# Reading a nanobody interface, one mutant at a time

The target is a DUF4177 domain-containing protein from Bacillaceae, and the sequence here may cover just one domain of it. The binding site spans β-strands, a helix and adjoining loops. The binder is a 126-residue nanobody (VHH).

Target sequence: METKLYYDYCVHKIKGSLDDKGPLAELEKNLKLQGEDGYRLINAIPQVYEGSTESTILIFELEYEDKA

Starting nanobody: DVQLVESGGGLVQAGGSLRLSCAASGFTFSDYAMYWGRQAPGKGREWVSGINDDGRRVAYASSVKGRFTISRDNAKNTLYLQMNNLKPEDTALYYCVKREDYYDEDEGGWGTYDYWGQGTQVTVSS

Residues are numbered sequentially along each chain, without an antibody numbering scheme. Every structure and binding effect here is computed, and none is measured. A script chooses the replacements, always in the nanobody, and each mutant is built on and compared with the running best, initially the starting design.

## Mutant 1

Q: What happens with A59H in CDR2 and T112L in CDR3?

A: The mutant scores far below the starting design. A59 originally rests against target Y64, while T112 hydrogen-bonds to target H12 and Q34. Histidine adds bulk and leucine lacks the hydroxyl, but the mutant cannot be placed reliably, so the cause stays open.

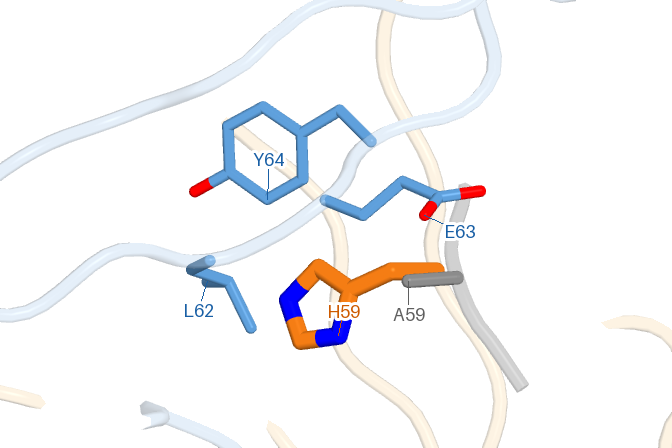
A59H near target L62, E63 and Y64, with the old side chain gray, the new one orange and target residues blue. Each close-up shows one of several predicted models, with close polar atoms joined by dashes; the text goes by what most predictions agree on, which may be fewer bonds.

## Mutant 2

Q: How do T112S and D114Y, both in CDR3, fare?

A: The modelled interface deteriorates. Serine keeps the hydroxyl of T112 but drops its methyl group, and tyrosine removes a negative charge that sits close to target D37. That sounds like a relief, yet no trustworthy binding pose emerges to show what either replacement does.

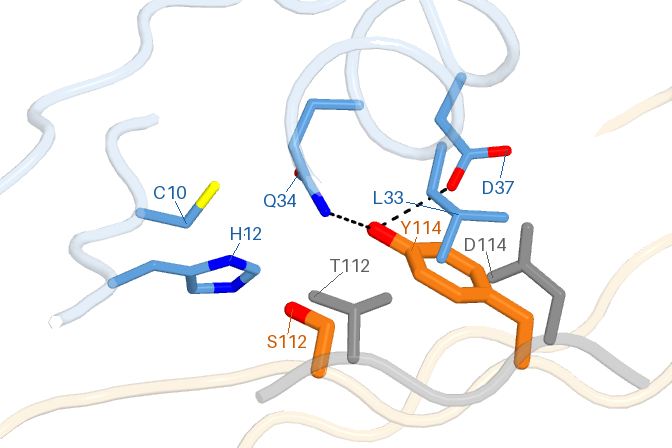
T112S and D114Y with target H12, L33, Q34 and D37.

## Mutant 3

Q: What does G55I do in CDR2?

A: It scores level with the starting design, which stays. G55 only grazes target K67, and isoleucine finds no lasting partner. Binder R56 gains a salt bridge to target D66, with no evident net benefit.

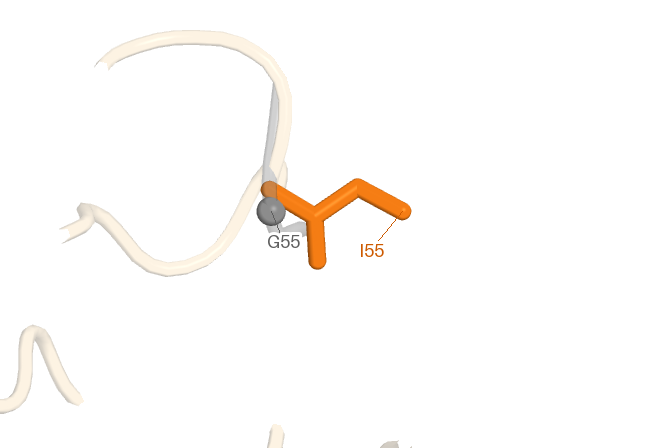
G55I, with no target residue near enough to draw.

## Mutant 4

Q: What about Y35V in CDR1?

A: The modelled interface improves, and V35 enters the running best. The tyrosine hydrogen-bonds to target Y39 and Y64 and leans on L62, whereas valine merely brushes target D37. However, binder R99 now presses against D37. Removing the ring may let its neighbours settle more comfortably, outweighing the lost bonds.

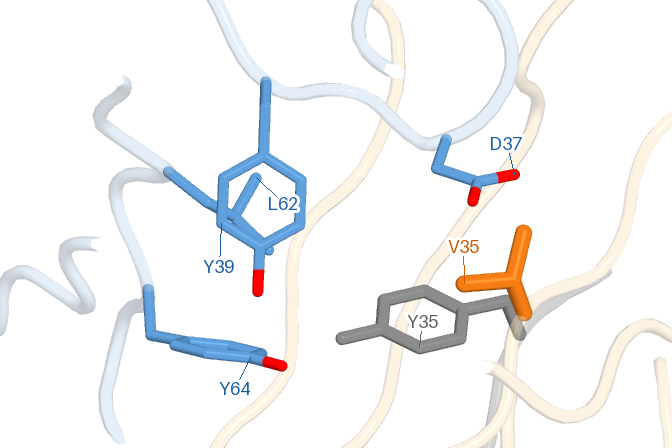
Y35V among target D37, Y39, L62 and Y64.

## Mutant 5

Q: How does T112F perform in CDR3?

A: The score is essentially unchanged, so T112 stays. Threonine hydrogen-bonds to target H12 and touches L33. Phenylalanine gives up that bond and lies against L33 and Q34 on the target helix, apparently an even trade of polar contact for nonpolar surface.

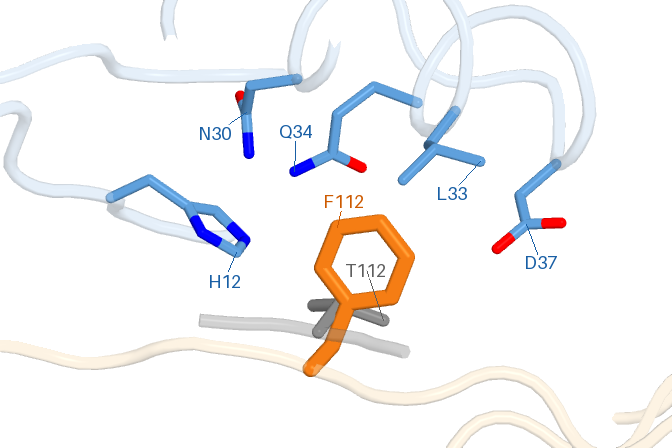
T112F beside target H12, L33 and Q34.

## Mutant 6

Q: What follows from R56Y in CDR2 and R99P in CDR3?

A: This pair scores below the running best, and its pose is uncertain. R56 normally pairs its backbone with target K67. R99 hydrogen-bonds to target Q34, touches Y39 and forms a salt bridge with D37. Proline cannot supply that charge or reach, making it the likelier suspect, though neither replacement is tested alone.

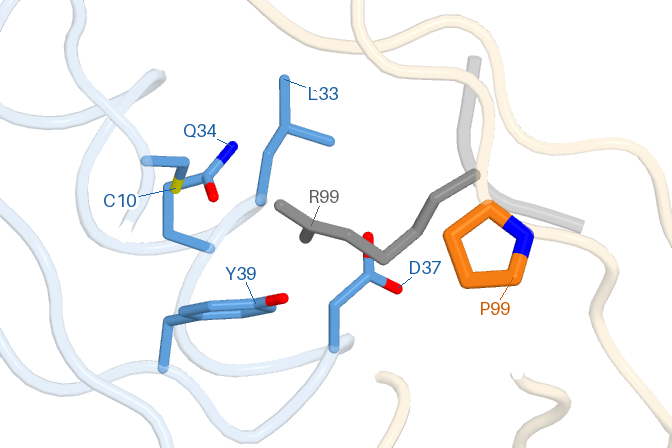
R99P with target Q34, D37 and Y39.

## Mutant 7

Q: And G111Q with D114K, both in CDR3?

A: The mutant scores above the running best, and both replacements carry forward. D114 holds a negative charge near target D37. Lysine turns that likely repulsion into salt bridges with target E36 and D37, and hydrogen-bonds to the L33 backbone.

Meanwhile, Q111 rests on and hydrogen-bonds to target H12, which glycine hardly reaches. Binder V35 and N52 also settle against target D37 and Y64, respectively. Both replacements make chemical sense, and their contributions cannot be separated.

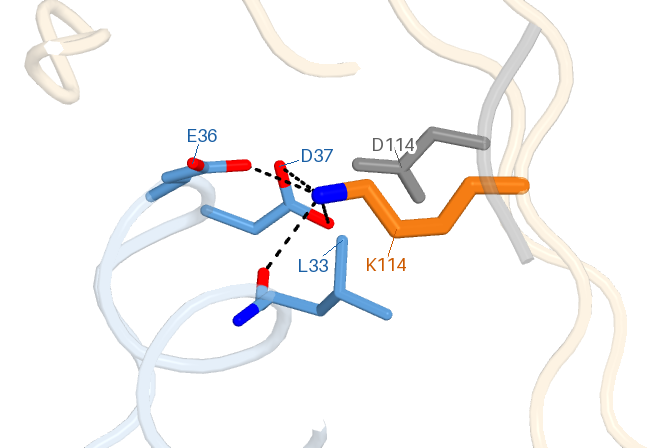
D114K beside target L33, E36 and D37.

## Mutant 8

Q: What do G55Y and A59Y do in CDR2?

A: The modelled interface deteriorates sharply, leaving no dependable pose. G55 sits at the fringe near target K67, while A59 lies directly against target Y64. Both mutants with a ring at binder position 59 fare badly, which suggests limited room, although each carries a second replacement.

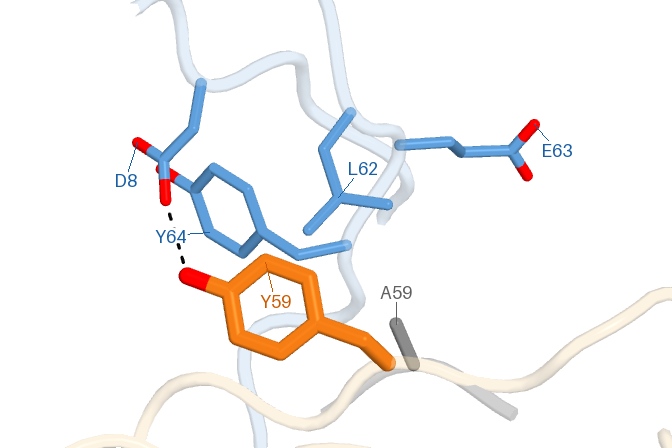
A59Y near target L62, E63 and Y64.

## Mutant 9

Q: How does E107L combine with T112F in CDR3?

A: Together they score above the running best and become part of it. L107 keeps the glutamate's backbone hydrogen bond to target K13 and its contact with K15. T112 by now only skims the target, whereas F112 lies against target L33 and Q34. Binder N52 loses touch with target Y64, and binder R99 stops resting on target Y39.

T112F alone was neutral earlier, so the gain could come from L107, the changed surroundings or both.

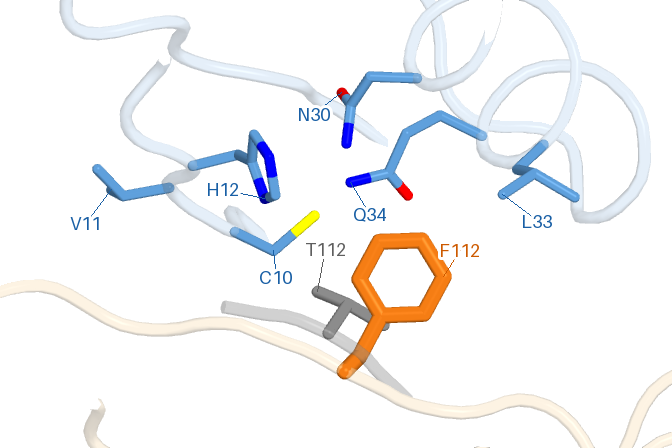
T112F with target H12, L33 and Q34.

## Mutant 10

Q: What comes of D101N and W110Y in CDR3?

A: The modelled interface improves, and both replacements are kept. D101 has no stable partner, but neutral N101 nestles against target C10 and V11 and hydrogen-bonds to the V11 backbone. Its amide can donate a hydrogen bond, which aspartate cannot. Y110 rests on V11 and pairs backbones with target K13, where tryptophan makes only glancing contact.

Elsewhere, binder W47 gains a backbone bond to target E36, and binder N52 and A59 meet target Y64 and L62. Binder Q111 loses its bond to target H12, and binder F112 leaves target L33. On balance, the pair seems to seat CDR3 better along the target strand.

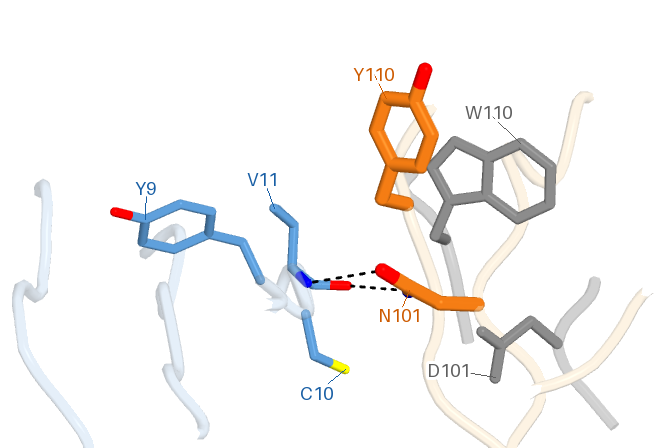
W110Y and D101N beside target Y9, C10 and V11.

## Mutant 11

Q: What is the effect of R99K and Q111S in CDR3?

A: The result lands far below the running best. K99 still contacts target D37 and Y39, but lacks arginine's salt bridge to D37 and hydrogen bond to target Q34. Positive charge alone may not substitute for arginine's broad, forked tip. S111 loses glutamine's hold on target H12 and the K13 backbone, and binder N101 loses its bond to target V11.

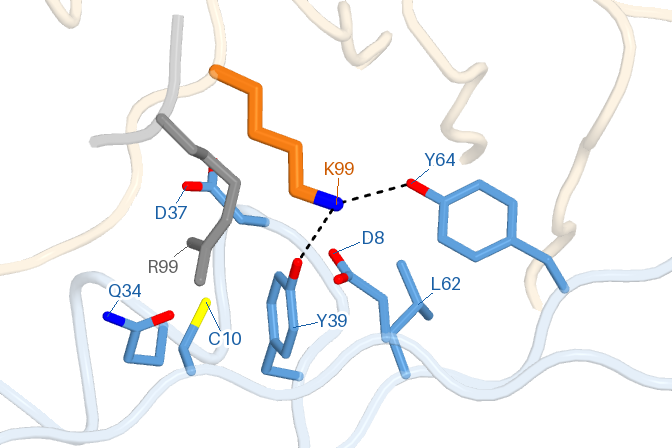
R99K among target Q34, D37 and Y39.

## Mutant 12

Q: Do I51T and R56L in CDR2 change the picture?

A: The score holds about steady, and neither is adopted. Binder residue 51 remains at the edge of target Y64, and L56 keeps arginine's backbone bond to target K67. That bond needs no particular side chain, which probably explains the tolerance.

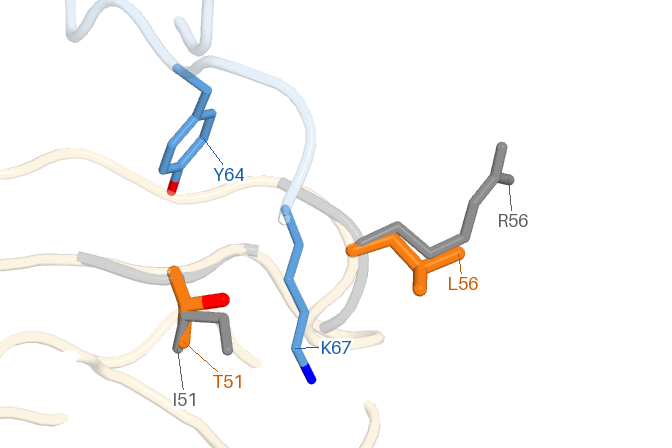
R56L and I51T near target Y64 and K67.

## Mutant 13

Q: How about G50L in CDR2 with R99A in CDR3?

A: The mutant scores well below the running best, a large drop, and has no reliable pose. Alanine cannot reproduce the bonds from R99 to target Q34, D37 and Y39. Leucine adds bulk where G50 just brushes target Y64. Either could be responsible.

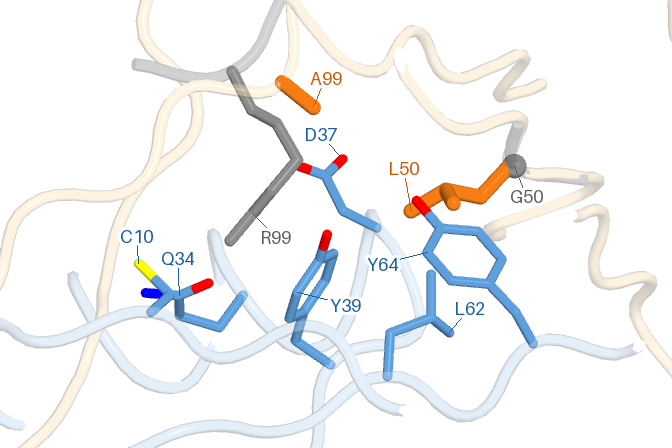
R99A and G50L laid onto the earlier design's pose, with target Q34, D37, Y39 and Y64.

## Mutant 14

Q: What happens with G55L in CDR2 and Y110W in CDR3?

A: The modelled interface deteriorates greatly. L55 finds no consistent partner, and W110 keeps tyrosine's contacts with target V11 and K13, so the local contacts explain little. Farther away, binder A59 loses target L62 and binder R99 loses its bond to target Y39, hinting at a wider shift.

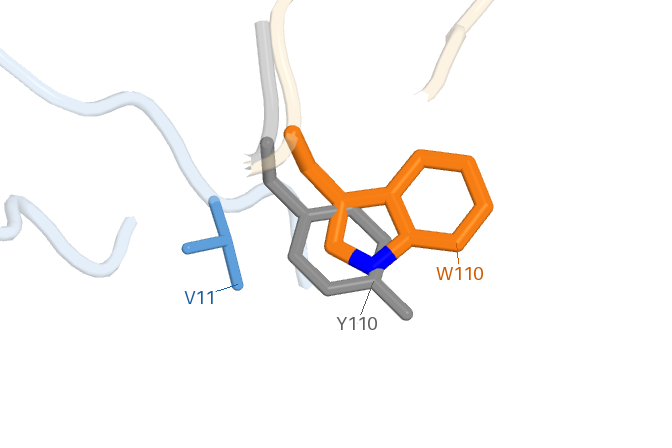
Y110W beside target V11.

## Mutant 15

Q: How do N101R and K114R behave in CDR3?

A: They score far below the running best. R101 gives up asparagine's contacts with target C10 and V11 and only skims Y9, perhaps being too long to tuck in. R114 keeps the salt bridges to target E36 and D37 but loses L33. Binder G108 and Y110 also loosen from the target strand, although binder Q111 regains its bond to target H12.

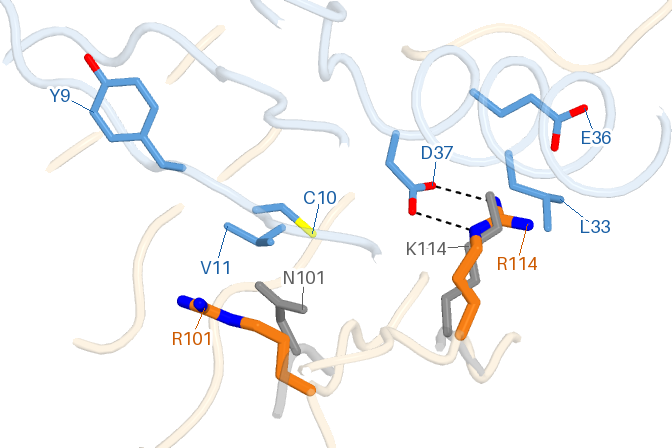
K114R and N101R with target C10, V11, L33, E36 and D37.

## Mutant 16

Q: What do G55S and V58M bring to CDR2?

A: The modelled interface deteriorates steeply. Like glycine, S55 hardly meets target K67, and M58 keeps valine's backbone bond to target E65 and its contact with K67. The contacts do not explain this drop.

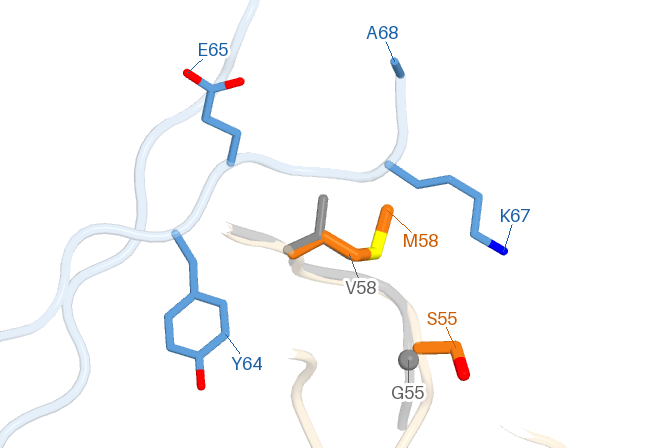
V58M and G55S near target E65 and K67.

## Mutant 17

Q: Where do F112T and K114S in CDR3 lead?

A: The score falls far below that of the running best. F112 lies against target C10, H12 and Q34, with a backbone bond to H12, while threonine scarcely engages them. S114 hydrogen-bonds to target D37 but forfeits lysine's salt bridges and L33 contacts. The smaller side chains probably leave both strand and helix less well covered.

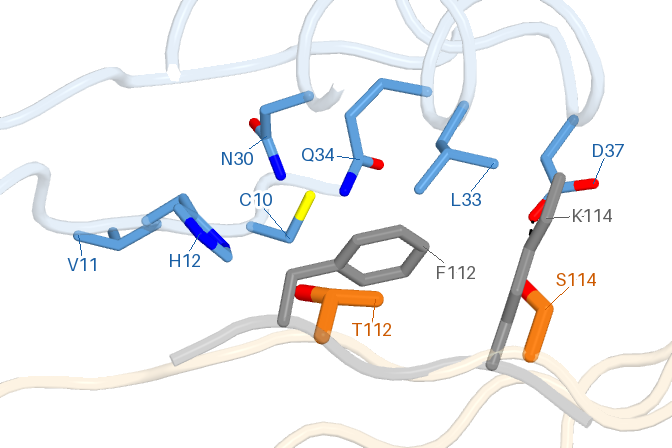
F112T and K114S with target C10, H12, L33, Q34 and D37.

## Mutant 18

Q: What does Q111T do in CDR3?

A: The modelled interface deteriorates by a wide margin. Glutamine rests on target H12 and hydrogen-bonds to the K13 backbone, while the shorter threonine only grazes H12. Binder V35, N52 and A59 lose contacts too, so glutamine's reach may help steady the whole pose.

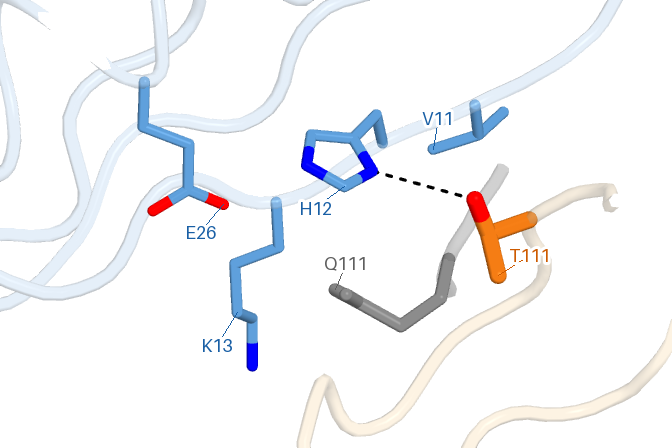
Q111T near target V11, H12 and K13.

## What this target wants

The overall best is mutant 10, which carries Y35V, D101N, E107L, W110Y, G111Q, T112F and D114K. It scores far above the start, and its predicted interface is confident.

Final nanobody: DVQLVESGGGLVQAGGSLRLSCAASGFTFSDYAMVWGRQAPGKGREWVSGINDDGRRVAYASSVKGRFTISRDNAKNTLYLQMNNLKPEDTALYYCVKRENYYDEDLGGYQFYKYWGQGTQVTVSS

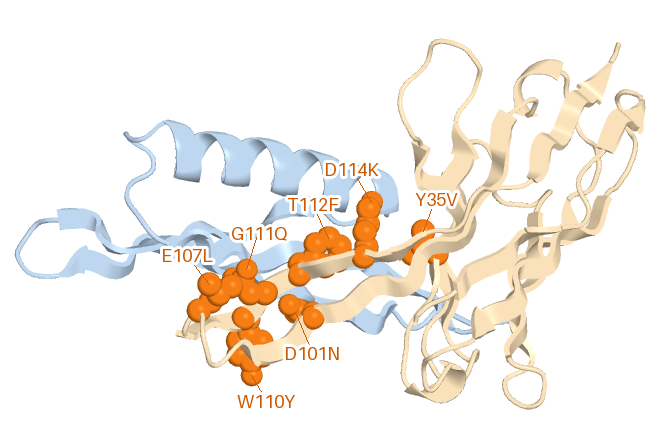
The final complex, with the target pale blue, the nanobody pale orange and side chains that differ from the start as orange spheres.

The predictions favor positive side chains facing the target's acidic E36 and D37: arginine at binder 99 and lysine at 114, supported by framework R45 and W47. Along target C10 to K13, they favor the amides of binder N101 and Q111 and the rings of Y110 and F112. Binder 35 does better with valine than tyrosine. In CDR2, residues 56 and 58 bond through their backbones to target K67 and E65, while R57 and a small A59 rest against target Y64.

The predictions argue against shortening binder Q111. More tentatively, since these replacements come in pairs, they discourage replacing R99, an acid at 114, arginine at 101 and rings at 59. Larger side chains at 55 show no predicted benefit. Whether any of these nanobodies really binds remains a question for experiment.